The target was an Xcc1710-like domain-containing protein from Pseudomonadota, or possibly one domain of it: MKFSQDLNQATYKITAQEDQRIRVNNQWQTQSFIITPNALVEHWSVPHIQSLQANDCTTLLAHQPEVVILGTGQRQHFPEPVILKQFIQQNIGVEIMNTAAACRTFNILVGEGRHVVAGIILD

The starting design was a 67-residue minibinder: MTLERLEEIARRAAPYFSFLAARAIASFLEENGEDDSEVEEEYNIDVDEDVSAEEMAEFLIKALGLD

Predicted starting complex, target first:
């Protein structure tokens, strides 16, 4: 009766992209989210890059990443550098790119077996 | 800024910002007319972002505390 074990979704992947929504497995996301190979956080309270705060980065780090991807929205933007100091202090790489590039890069790194944590901004 | 300076910034950045470091070098070369053929465009990670090499370097300098 436990059909969920036969459909073990051990890996999340991004399966489609549109301007205002991104599909993760079979679900469209219309708000910013965090995605890892094994977790999806559907409501990441970062509606645009300028809203990013240290606590949001702590949330990404709580997923114990090997590398972090920050998808900054439709265009590449830079957060205030001080926000990213946690990643540097923990020797965790952080790749900053627009959301479309972030989604492609996430799928590539997951396919390589990397434990990537992506914070994806939909603005 | 000189290419030599940018290369040092990128080298210092690579452990933390490897994609951005590579993009900064590629953008600098393109902006200065260096080897910016369609092959160089293939080395640019994402030209749609309209971010200059100087903007990337300034961010990296501040994030790494190099100034």
């Amino acid at each position: 009766m436990k059909f969920s074990q036969d459909l073990n979704q051990a890996t999340y992947k991004i399966t489609a992209q549109e301007d205002q929504r991104i599909r993760v497995n079979n679900q469209w996301q219309t708000q910013s989210f965090i995605i890892t190979p094994n977790a999806l956080v559907e409501h990441w309270s970062v509606p645009h890059i300028q809203s990013l705060q240290a606590n949001d980065c702590t949330t990404l780090l709580a997923h114990q990443p090997e590398v972090v991807i920050l998808g900054t929205g439709q265009r590449q933007h830079f957060p205030e550098p001080v926000i990213l100091k946690q990643f540097i202090q923990q020797n965790i790489g952080v790749e900053i790119m627009n959301t479309a590039a972030a989604c492609r890069t996430f799928n590539i790194l997951v396919g390589e077996g990397r434990h990537v944590v992506a914070g994806i901004i939909l603005d | 800024m000189t290419l030599e300076r940018l290369e040092e910034i990128a080298r210092r950045a690579a452990p933390y910002f490897s994609f951005l470091a590579a993009r900064a070098i590629a953008s600098f070369l393109e902006e200065n007319g260096e080897d910016d053929s369609e092959v160089e465009e293939e080395y640019n990670i994402d030209v749609d972002e309209d971010v200059s090499a100087e903007e990337m370097a300034e961010f990296l300098i501040k994030a790494l505390g190099l100034d």

The site centred on a target strand, V94 to M97. Binder Y16, S18 and F19 hydrogen-bonded through their backbones to target V94 or E95, while binder F17, L20, M56 and F59 covered a hydrophobic patch formed by target F78, P81, L84, I88, V94 and I96.

Nothing was measured in a lab, so every structure and outcome here was a computed prediction. Each design added one mutation to the parent sequence, the best so far, and only improvements were carried forward.

## Design 1: S18V

With S to V at position 18, predicted recognition of the target was far poorer. Serine had hydrogen-bonded to target E95 through both backbone and side chain, whereas the variant could not be placed reliably. Valine branches close to the backbone and may have distorted this start of a helix.

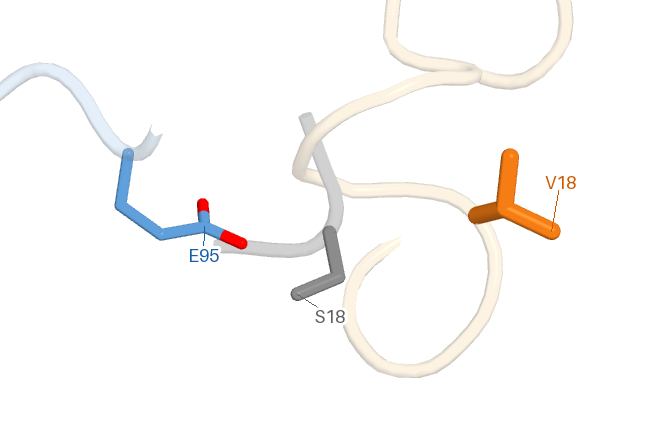
S to V at position 18, overlaid on the earlier pose near target E95, with the old side chain gray, the new orange and target residues blue. Each close-up shows one of several predicted models, with close polar atoms joined by dashes; the text goes by what most predictions agree on, which may be fewer bonds.

## Design 2: S18R

For modelled binding, S to R at position 18 was inconsequential. Arginine kept only the backbone bond to target E95 and sat near the similarly positive target R114, while binder D50 gained contact with target R75. Gains and losses may have cancelled.

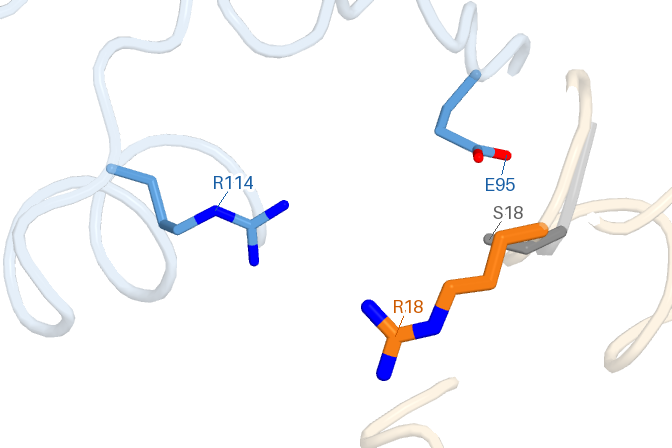
S to R at position 18, with target E95 and R114.

## Design 3: A21S

After A to S at position 21, predicted affinity was neither gained nor lost. Neither residue touched the target consistently, which probably explained the indifference to an added hydroxyl.

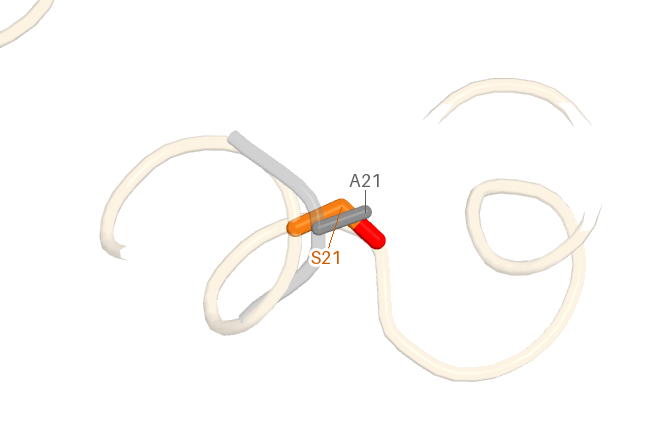
A to S at position 21, with no target residue close enough to draw.

## Design 4: V51D

When V to D at position 51 entered the binder, expected affinity held. This loop residue stayed against target Q76 but left F78. Binder R23 reached target M97, and binder F17 lost contact with target L84 and I96, a rearrangement with little net effect.

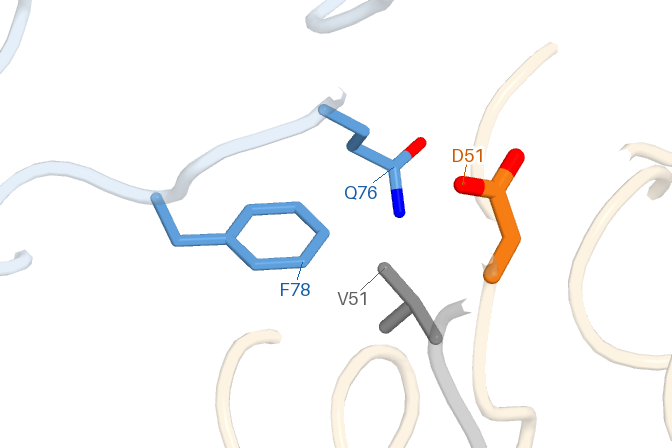
V to D at position 51, with target Q76 and F78.

## Design 5: R23Q

Computed binding moved upward after R to Q at position 23, and this design became the parent sequence. Both residues hydrogen-bonded from the helix to target Q76, so the contacts did not explain the gain. One possibility was that a neutral amide better suited a site bearing target R75 and R104.

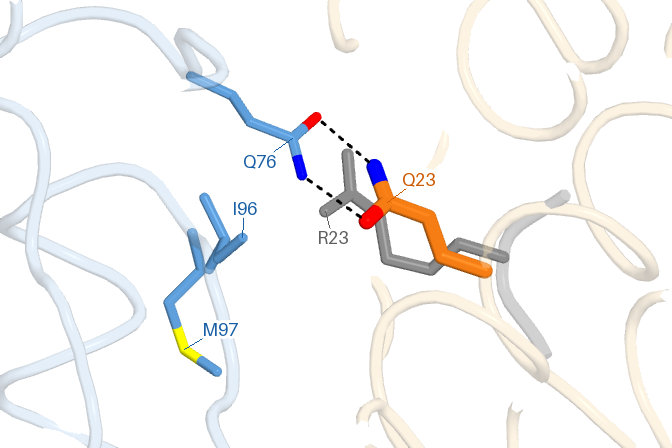
R to Q at position 23, with target Q76, I96 and M97.

## Design 6: S18R alongside Q23

With S to R at position 18 in the new parent sequence, predicted recognition was better, and the mutation was kept. Arginine again retained only the backbone bond to target E95, but now binder L20 added its own backbone bond to E95, and binder F19 regained contact with target T105. The mutation had made no difference alongside binder R23, perhaps because two nearby arginines repelled each other.

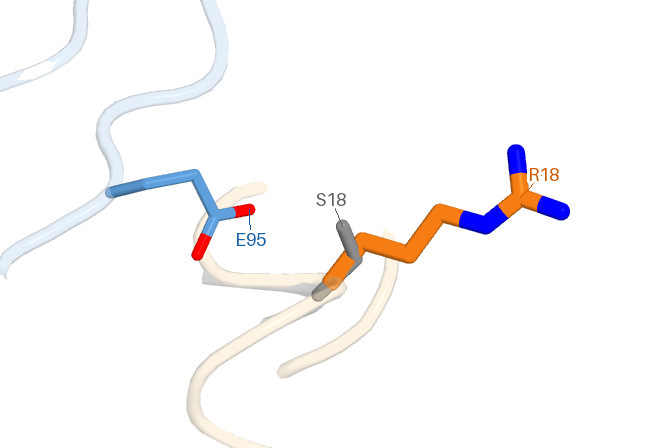
S to R at position 18, with target E95.

## Design 7: N44Y

N to Y at position 44 mattered little for modelled binding. Both loop residues rested on target I108, and binder F17 lost contact with target L84. The larger ring found no additional partner.

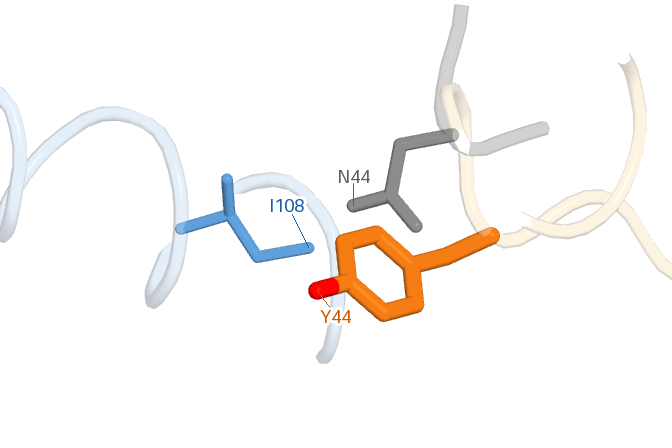
N to Y at position 44, with target I108.

## Design 8: M56F

As a result of M to F at position 56, much predicted affinity was lost. This helical residue still touched target F78 and also reached Q76, so the contacts alone did not explain the drop. A rigid ring may have fitted poorly where flexible methionine could adapt.

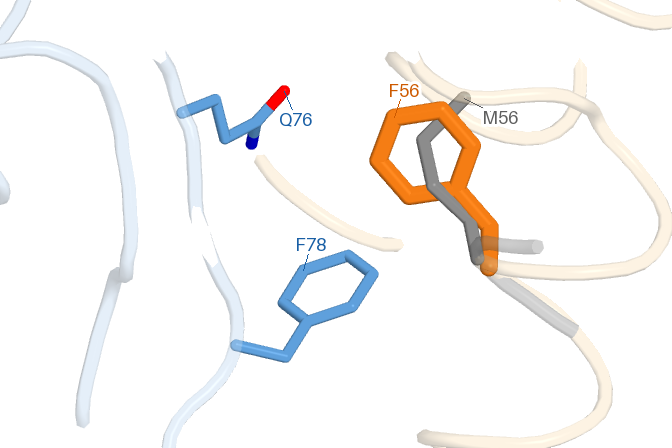
M to F at position 56, with target Q76 and F78.

## Design 9: F17D

When F to D at position 17 was introduced, expected affinity fell sharply. Phenylalanine had reached from its loop to target L84, I88, V94 and I96, and no dependable binding arrangement emerged with aspartate. Burying a charge among those hydrophobic residues would probably strip away its water without offering a partner.

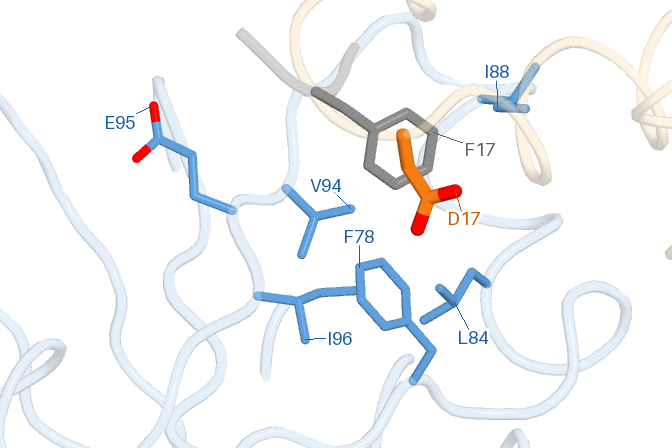
F to D at position 17, with target residues including L84, I88, V94 and I96.

## Design 10: Y16F

Computed binding moved neither up nor down after Y to F at position 16. The loop residue kept its packing on target I88 and its backbone bond to V94, and also touched N91. The tyrosine hydroxyl therefore seemed dispensable.

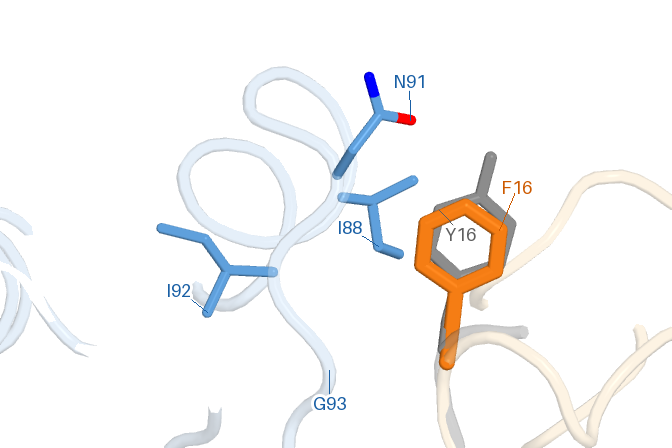
Y to F at position 16, with target I88, N91, I92 and G93.

## Design 11: M56D

With M to D at position 56, predicted recognition was poorer. Aspartate exchanged packing on target F78 for a hydrogen bond to Q76, and binder V51 also came off F78. The polar bond apparently did not compensate for leaving that ring less covered.

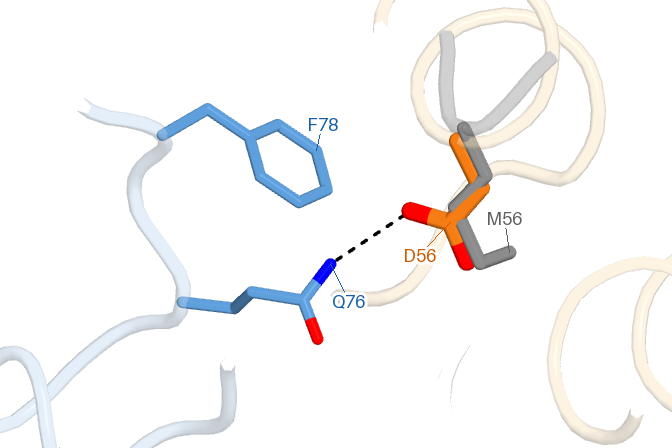
M to D at position 56, with target Q76 and F78.

## Design 12: D50T

For modelled binding, D to T at position 50 was very harmful. The loop aspartate had lain against target R75 in a salt bridge, and the variant's placement was uncertain. Losing the charge pair was a plausible cause, although the contact came and went across designs, so an altered loop shape may also have mattered.

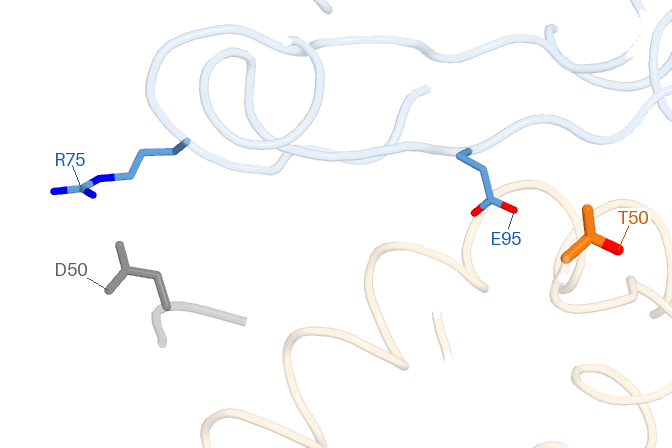
D to T at position 50, overlaid on the earlier pose, with target R75 and E95.

## Design 13: L20R

L to R at position 20 cost a great deal of predicted affinity. Leucine had packed against target F78 while its backbone bonded to E95, and the variant gave no trustworthy complex. A long, charged side chain probably could not be accommodated beside the aromatic ring.

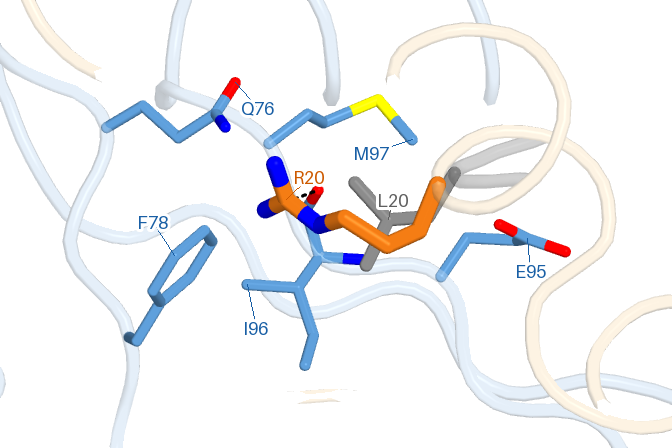
L to R at position 20, with target Q76, F78, E95, I96 and M97.

## Design 14: F19L

When F to L at position 19 went into the binder, expected affinity rose, giving a new parent sequence. Leucine preserved the backbone bond and packing with target E95 but gave up M97 and T105. Lost contacts did not explain an improvement, though the smaller side chain may have let the helix settle more comfortably against the strand.

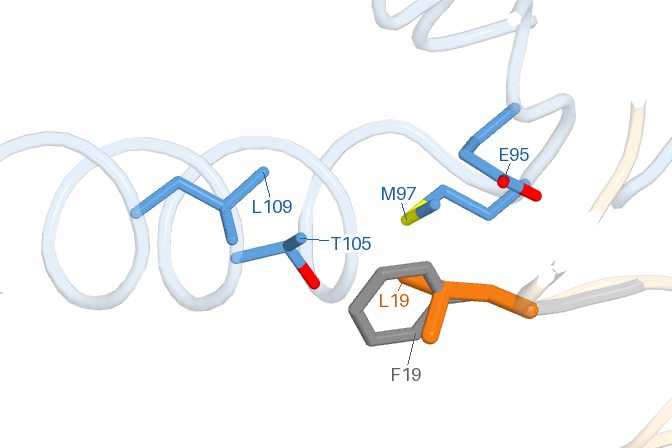
F to L at position 19, with target E95, M97, T105 and L109.

## Design 15: K62E

Computed binding stayed level with the parent sequence after K to E at position 62. Both helical residues leaned on target P81, probably through their carbon stems. Glutamate came near the similarly negative target E80, and binder D50 picked up contact with target R75, without an evident net effect.

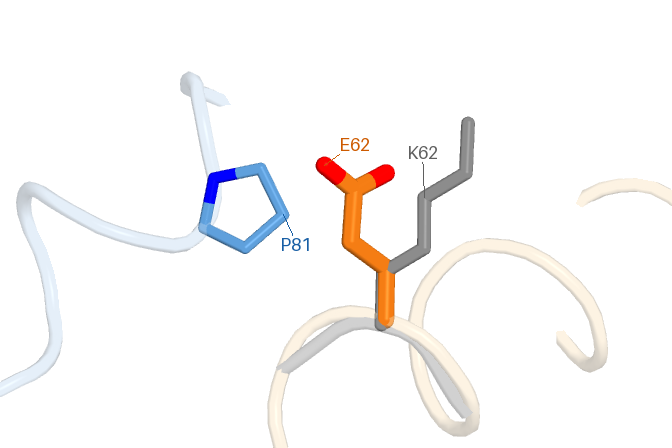
K to E at position 62, with target P81.

## Design 16: L19S

With L to S at position 19, predicted recognition was much poorer. Serine kept the backbone bond to target E95 but replaced packing with another hydrogen bond. Although binder F59 gained target P79, binder Y16 and L20 lost their bonds to target N91 and E95, respectively, and binder N44 left target I108. Some hydrophobic bulk here seemed necessary to seat the surrounding interface.

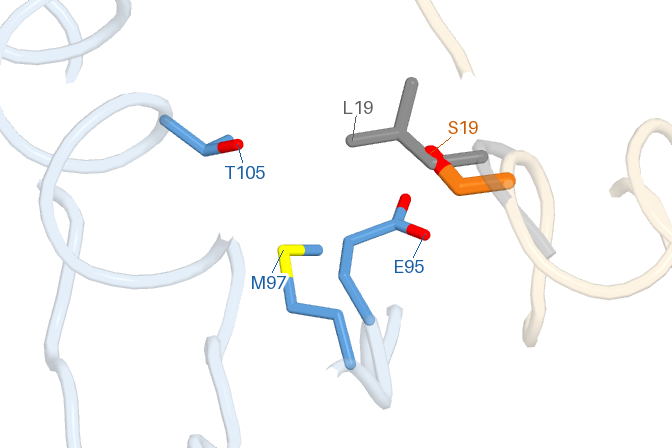
L to S at position 19, with target E95, M97 and T105.

## Design 17: Y16N

For modelled binding, Y to N at position 16 was inconsequential. Asparagine hydrogen-bonded to the backbone of target I92, replacing tyrosine's bond to N91. Like tyrosine and phenylalanine, it touched target I88 and paired its backbone with V94, suggesting that these shared features mattered more than a ring.

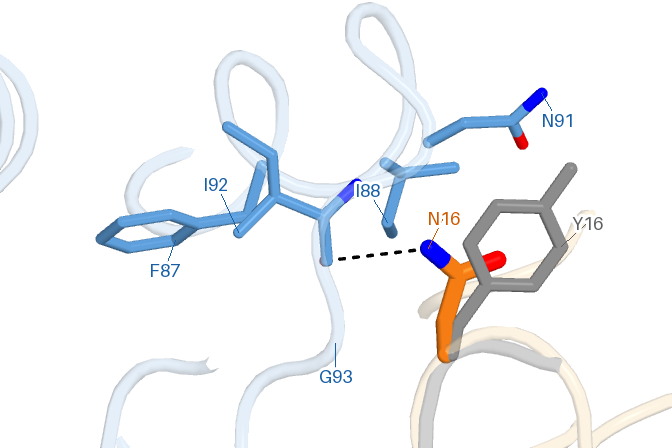
Y to N at position 16, with target F87, I88, N91, I92 and G93.

## The resulting binder

The best overall was design 14, which combined Q23, R18 and L19 and was predicted to bind far better than the start: MTLERLEEIARRAAPYFRLLAAQAIASFLEENGEDDSEVEEEYNIDVDEDVSAEEMAEFLIKALGLD

Its interface was modelled with confidence and included a salt bridge from binder D46 to target R104.

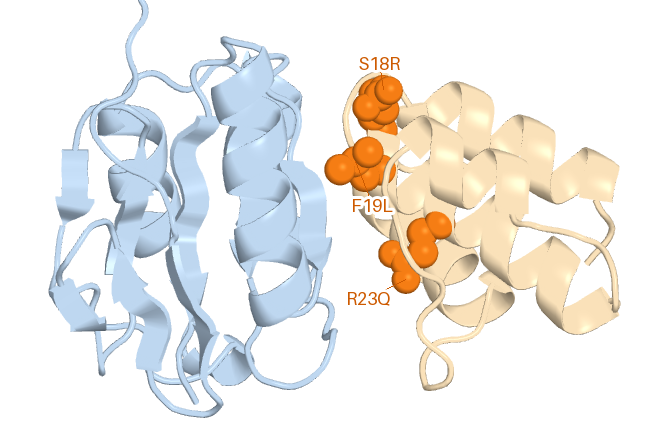
The whole final complex, with the target pale blue, the binder pale orange and side chains that differ from the start as orange spheres.

The predictions favored a binder whose backbone bonded to target V94 from position 16 and to target E95 from positions 18 to 20. Around those bonds, they favored hydrophobic side chains on the target patch around F78, L84 and I88: binder F17, L20 and a flexible M56, with F59 also in contact but never varied. Elsewhere in the binder, they preferred medium-sized leucine at 19, neutral glutamine at 23, arginine at 18 once Q23 was present, and aspartate at 50. Positions 16, 21, 44, 51 and 62 tolerated the mutations tried.

The predictions argued against charged replacements at binder positions 17, 20 and 56, a rigid ring at 56, valine at 18, a small polar residue at 19 and threonine at 50.